# Substitutions in a minibinder against ThiS

The surface covered in this work is a patch of beta strands and adjoining loops on ThiS, a small bacterial sulfur carrier protein. The patch mixes small hydrophobic side chains with polar and charged ones. The binder was a helical miniprotein of 80 residues. All structures and binding effects described here came from computational prediction, and none was measured.

Target sequence: MRITLNGKLEDLPDSMMVGALVDRLGLGERQSGVAVAVNDCVVPRSQWPNTRLEEGDRVELVGAVSGG

Starting binder sequence: SISRRMRVLALLISEQILEEGNKDDEIVEEGKKFVKAIKDDDKDAAIEVGKPLKKKAKKQDGVDAELIVAIVTKFLKELQ

Predicted structure:
């Protein structure tokens, strides 16, 4: 599956949940340090396990650990 | 005008502020003003509110405040 992550194309396994994407990026242990939107819709943390990513989705993801 | 990706960043701020419910009332009020300015496509108002919002969030401890700072910083860089 191919999505756009923060404006860049990414190849992901098919039928991946938003929670799995956050974990894949090494951010899964943060409780409130990550914010996610899919196709211009905010996905609250409580919905990450229930929100499935699909081919062509646009994902915006921001984490507090942008130290460089 | 304010880009689609920048509007999405503002929506992330709105969700972060509401989700945490127990944050400083000033940060909540300034955050709502920031989001409103973006919804109104008012770039100048968004910058005017965003700068003090960032400063106030920097004074708070916690990952949530750091996330607000990160989002607003990214937004201001995209506007300027």
């Amino acid at each position: 599956m191919r999505i756009t992550l923060n404006g860049k194309l990414e190849d992901l396994p098919d039928s991946m949940m938003v929670g799995a994407l956050v974990d894949r990026l090494g951010l899964g242990e943060r409780q409130s340090g990550v914010a996610v939107a899919v196709n211009d819709c905010v996905v609250p943390r409580s919905q990450w396990p229930n929100t499935r990513l699909e081919e062509g989705d646009r994902v915006e993801l921001v984490g507090a650990v942008s130290g460089g | 005008s304010i880009s689609r990706r920048m509007r999405v960043l503002a929506l992330l701020i709105s969700e972060q502020i509401l989700e945490e419910g127990n944050k400083d009332d000033e940060i909540v009020e300034e955050g709502k003003k920031f989001v409103k300015a973006i919804k109104d496509d008012d770039k100048d108002a968004a910058i005017e509110v965003g700068k003090p919002l960032k400063k106030k969030a920097k004074k708070q401890d916690g990952v949530d405040a750091e996330l607000i700072v990160a989002i607003v910083t990214k937004f201001l860089k995209e506007l300027q």

Each mutant was made from the best design up to that point, called the parent, and compared with it. Substitutions always refer to the binder.

Mutant 1. D64L replaced an aspartate in helix 4 with leucine. The starting design had no reliable placement on the target, so D64 had no assignable contacts. The substitution was predicted to be tolerated, with no real gain, and was not kept. The placement stayed uncertain after this exchange of a charge for a hydrophobic side chain.

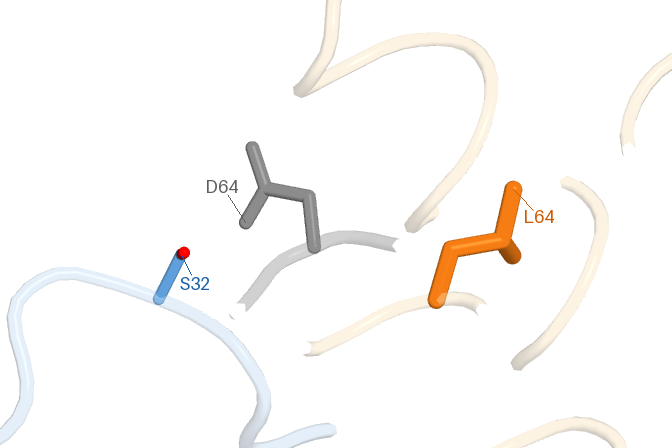
D64L is shown near target S32, with the old side chain in gray, the new one in orange and target residues in blue. Throughout, dashed lines are the polar contacts of just the one model drawn; only those that persist from model to model count as bonds in the text.

Mutant 2. L67N put a polar amide in place of a helix 4 leucine whose partners were likewise undefined. This mutant was predicted to bind worse, and the leucine stayed. The model still could not position the binder with confidence. Asparagine is less hydrophobic than leucine and less suited to a helix, and either property may have mattered.

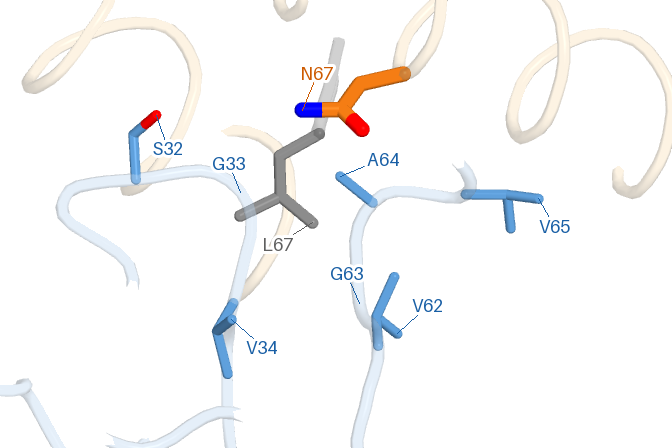
L67N is shown with target S32, G33, V34, V62, G63, A64 and V65.

Mutant 3. E19D shortened an acidic side chain in a binder loop, again with no dependable contacts to start from. Predicted binding was essentially unchanged, so the starting design remained the parent. The charge was the same, and the binding mode was still unresolved.

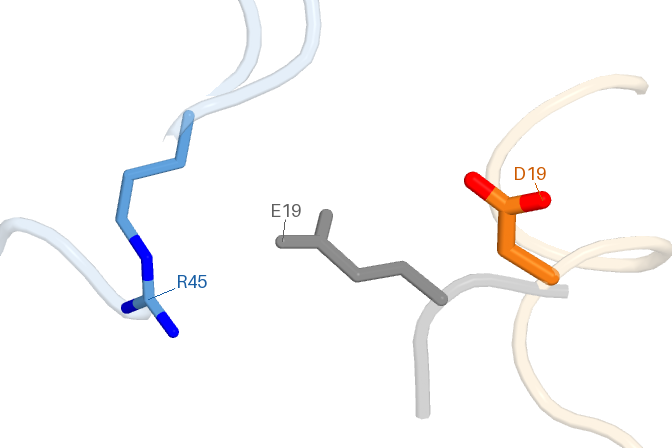
E19D is shown near target R45.

Mutant 4. L11K exchanged a helix 1 leucine, for which no partner could be assigned, for lysine. The substitution was predicted to be advantageous and was carried forward. The binder now had a credible placement, in which K11 donated a hydrogen bond to the backbone of target D40. Leucine cannot make that bond, and a positive charge near an acidic loop residue may also have helped to locate the helix.

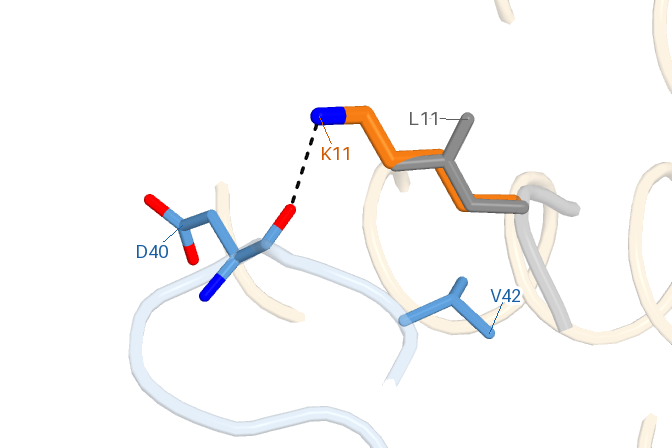
L11K is shown with target D40 and V42.

Mutant 5. E66Q neutralized a helix 4 glutamate that only grazed target A64 and S66. The mutant was predicted to bind better and became the parent. Q66 kept just a faint contact with target A64, so direct contacts did not explain the gain. Removing a negative charge may have suited a target surface that carries acidic residues of its own.

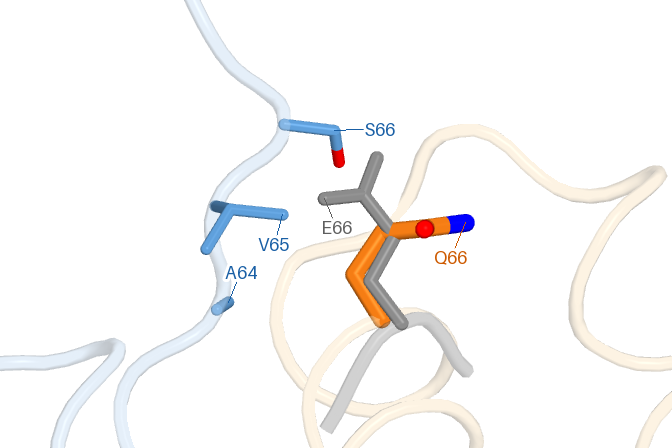
E66Q is shown with target A64, V65 and S66.

Mutant 6. L9M changed a helix 1 leucine that lay lightly against target E60 and V62. The prediction was that this would be damaging, and it was dropped. M9 still brushed E60 but no longer reached V62. Although the original contact was marginal, branched leucine may have filled this space or supported the helix better than flexible methionine.

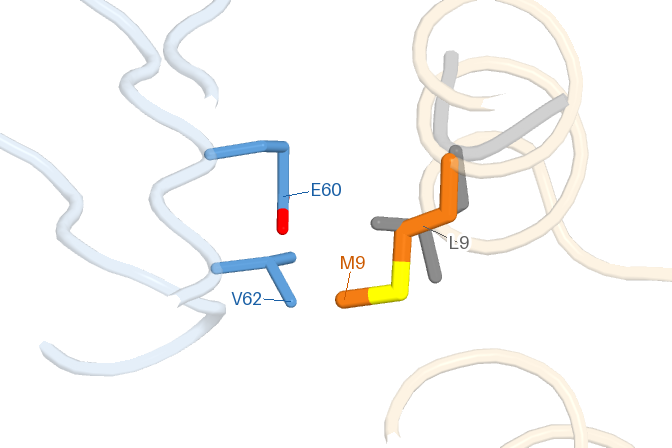
L9M is shown with target E60 and V62.

Mutant 7. E15H replaced a helix 1 glutamate that rested against target V42. Better binding was predicted, and the histidine was retained. H15 contacted both V42 and P44 of the target, while binder L67 gained packing against target A35. A largely neutral ring was probably a better neighbor for these nonpolar side chains than a carboxylate.

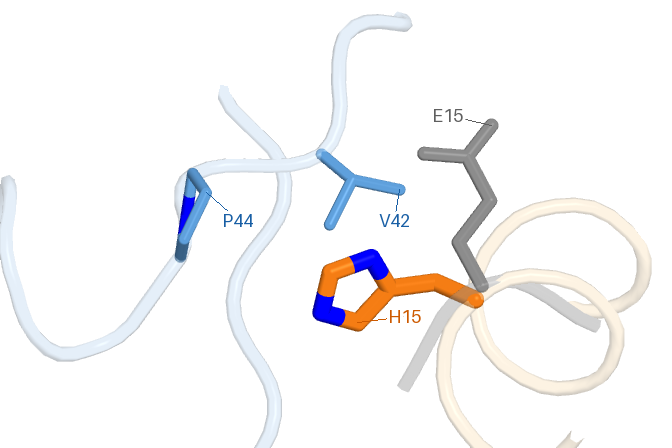
E15H is shown with target V42 and P44.

Mutant 8. K11R and K74L were made together. In the parent, K11 bonded to the backbone of target D40, and K74 in helix 4 lay against target N6 and V62. The pair was predicted to be severely damaging, and neither was kept. R11 preserved the backbone bond, but L74 contacted only V62. Binder R5 also lost its hydrogen bond to the backbone of target N6 and its packing against G7. Weaker engagement of that target loop was a plausible cause, though the effect could not be assigned to either substitution.

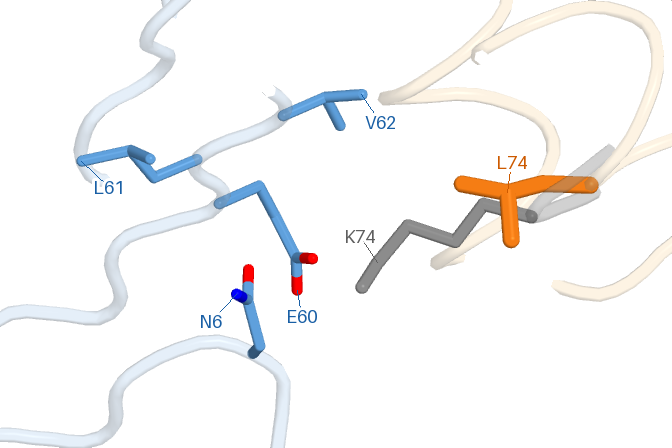
K74L is shown with target N6, E60, L61 and V62.

Mutant 9. R5F placed an aromatic ring at a helix 1 position where arginine formed a salt bridge with target E60, bonded to the backbone of N6, and packed against N6, G7 and E60. The mutant was predicted to bind worse and was set aside. F5 retained only the packing against E60. With neither a charge nor a hydrogen bond donor, the ring apparently could not replace what arginine supplied.

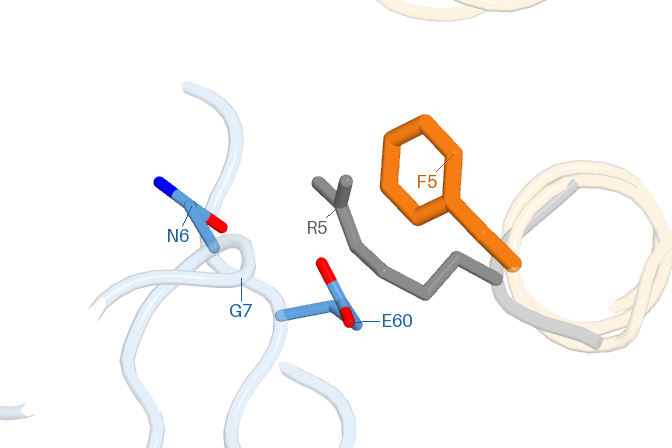
R5F is shown with target N6, G7 and E60.

Mutant 10. L12W enlarged a helix 1 leucine that sat on target A35, V36 and V42. A large loss in binding was predicted, and the parent stood. With W12, the binder no longer had a trustworthy placement. The bulky indole probably could not fit where the helix lay close against the target strand.

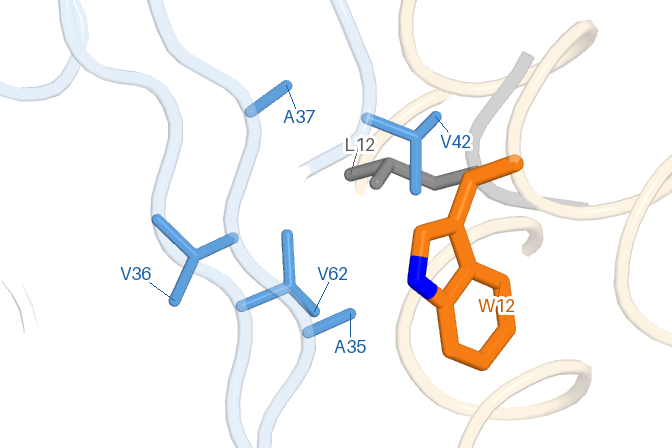
L12W is shown with target A35, V36, A37, V42 and V62.

Mutant 11. R5M put methionine in place of the arginine that engaged target N6, G7 and E60. This was predicted to be damaging, so R5 stayed. M5 touched only E60, and binder K74 lost its packing against target V62. Since a flexible chain and an aromatic ring had both fallen short, the value of R5 most likely lay in its charged, hydrogen bonding tip.

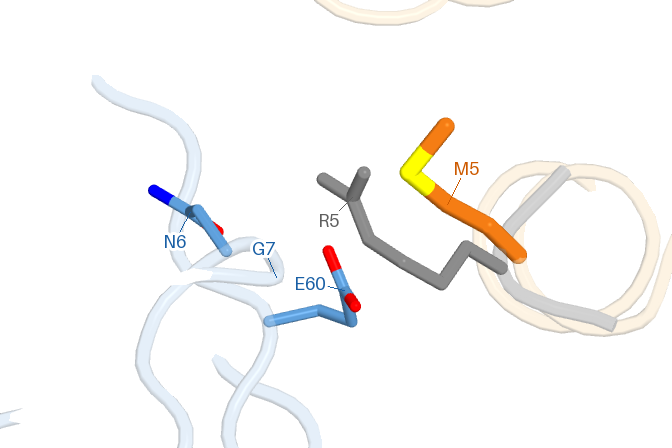
R5M is shown with target N6, G7 and E60.

Mutant 12. M6A and V8T changed helix 1 together. M6 had no persistent target contact, whereas V8 was packed against target D40 and E60. The combination was predicted to be advantageous, and both entered the parent. A6 also made no lasting contact, while T8 kept the packing against E60 and formed a hydrogen bond with D40. Binder H15 lost its contact with target P44. Threonine offers a valine-like shape with a hydroxyl, which plausibly suited these acidic neighbors, but its contribution was not separated from that of M6A.

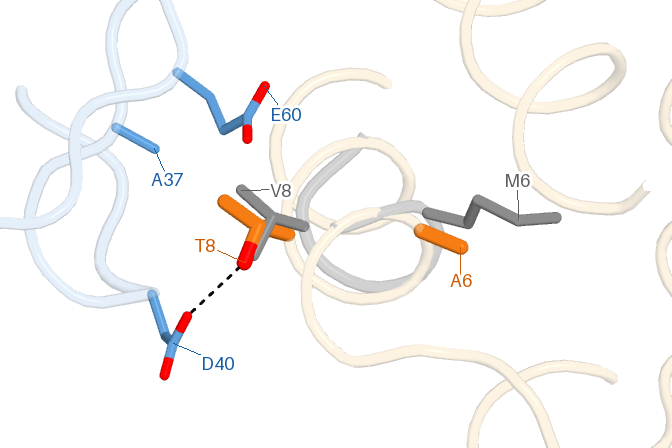
V8T and M6A are shown with target A37, D40 and E60.

Mutant 13. K74P introduced proline into helix 4, where the lysine by now only skimmed target N6, L61 and V62. The mutant was predicted to bind far worse and was discarded. P74 had no consistent target contact. Binder L67 lost its packing against target A64, although binder L9 gained some against target E60. Proline lacks the amide hydrogen needed within a helix, so distortion of helix 4 was a likelier cause than the loss of the lysine's weak contacts.

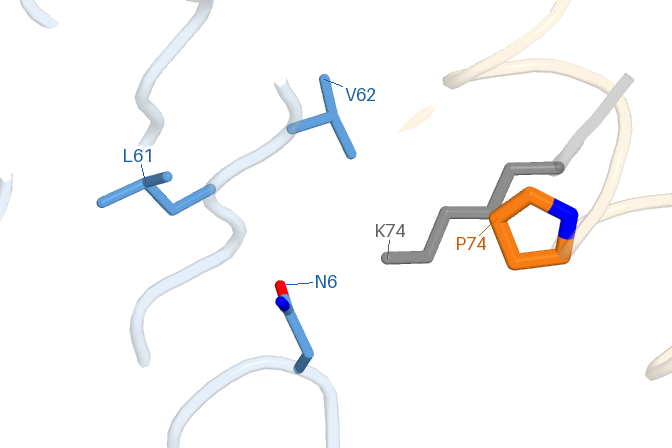
K74P is shown with target N6, L61 and V62.

Mutant 14. L9A trimmed the helix 1 leucine at the fringe of target E60 and V62. Predicted binding fell, and the leucine was retained. A9 made no sustained target contact, and a new salt bridge between binder K74 and target E60 did not compensate. Together with L9M, this suggested that leucine's particular shape mattered, perhaps partly for the binder's own packing.

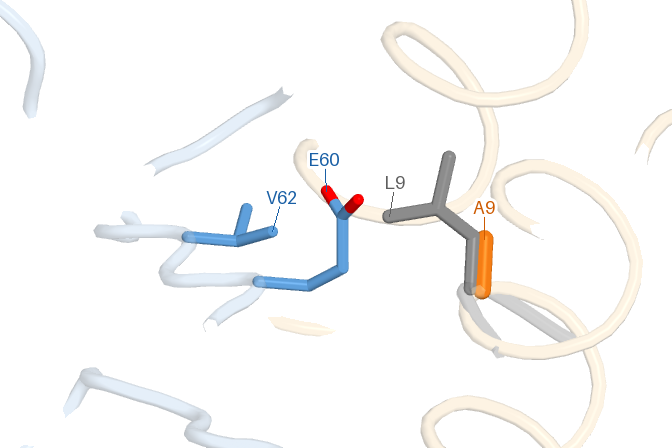
L9A is shown with target E60 and V62.

Mutant 15. L12F substituted phenylalanine for the leucine that now covered target A35, V36, A37 and V42. It was predicted to be damaging and was not adopted. F12 kept those contacts and also reached target E60 and V62. Binder K74 gained a hydrogen bond to the backbone of target L61, while binder L67 lost its contact with target A64. Wider contact therefore did not mean a better predicted fit. As with tryptophan, though less severely, the ring may have been too large to let the helices settle.

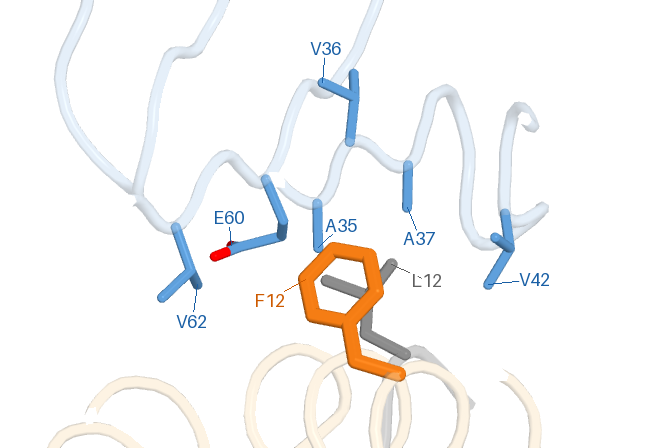
L12F is shown with target A35, V36, A37, V42, E60 and V62.

Mutant 16. K74Q and F75A altered adjacent positions in helix 4. K74 made glancing contacts with target N6, L61 and V62, and F75 had no stable target contact. This mutant was predicted to bind better and became the parent. Neither new residue touched the target consistently, and binder L67 lost its packing against target A64, so the contacts did not account for the gain. Both residues suit a helix and may have changed how helix 4 sat, but neither was tested alone.

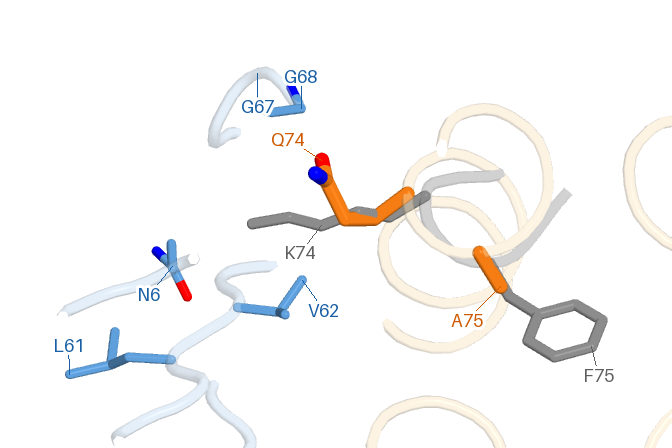
K74Q and F75A are shown with target N6, L61, V62, G67 and G68.

Mutant 17. D25P replaced a helix 2 aspartate that had no regular contact with the target. The model predicted it to be tolerated, without benefit, and the parent was unchanged. P25 also lay away from the target. Unlike the proline at position 74, it was in a helix outside the interface, which may explain the lack of effect.

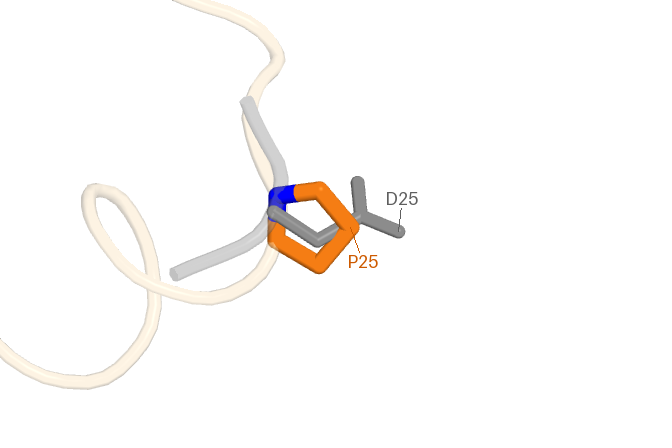
D25P is shown, with no target residue close enough to draw.

Mutant 18. K56E reversed the charge of a helix 3 lysine that did not engage the target. Predicted binding stayed about level, and the substitution was not carried forward. E56 made no contact either, so the charge was probably too remote to matter.

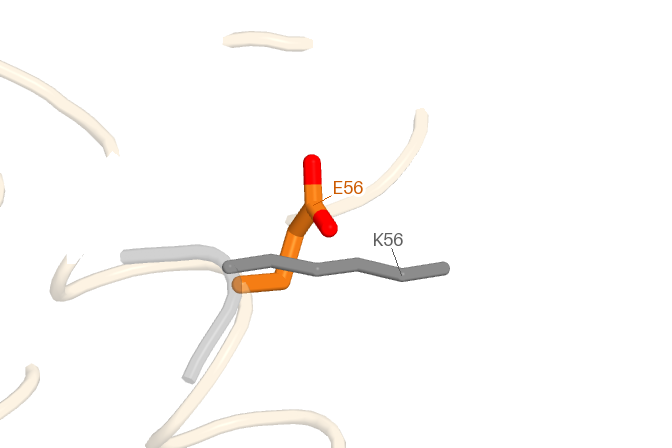
K56E is shown, with no target residue near enough to appear.

The best design overall was mutant 16, which carried M6A, V8T, L11K, E15H, E66Q, K74Q and F75A. It was predicted to bind far better than the starting design, and its interface was modelled with confidence.

Final binder sequence: SISRRARTLAKLISHQILEEGNKDDEIVEEGKKFVKAIKDDDKDAAIEVGKPLKKKAKKQDGVDAQLIVAIVTQALKELQ

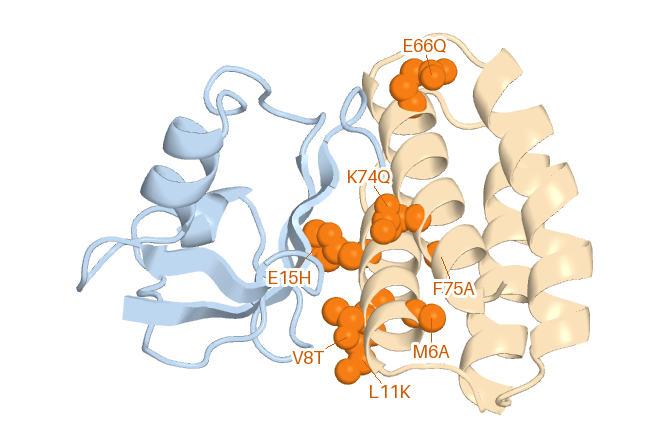
The whole final complex is shown with the target in pale blue, the binder in pale orange and side chains that differ from the start as orange spheres.

The predictions favored a binder that laid helices 1 and 4 over the target's hydrophobic strands, with polar partners alongside. Binder L12 covered target A35, V36, A37 and V42, and leucine was preferred there to either aromatic residue tried. Binder L67 lay across target G33, V34, A35, V62 and G63, with binder I71 also on V62, which suggested aliphatic side chains at both positions, although I71 was never varied. Against target V42, histidine was favored over glutamate at binder position 15.

Around target D40 and E60, the models favored positive charges and hydrogen bond donors. Binder R5 paired with E60 and bonded to the backbone of target N6, K11 bonded to the backbone of D40, and T8 bonded to D40. Binder R4, also never varied, formed a salt bridge with D40 but sat close to the like charge of target R58. At the margins, leucine was preferred at binder position 9 and glutamine at 66. The predictions argued against hydrophobic replacements for R5, aromatic bulk at 12, asparagine at 67 and proline at 74, while the substitutions tried in helices 2 and 3 made little difference.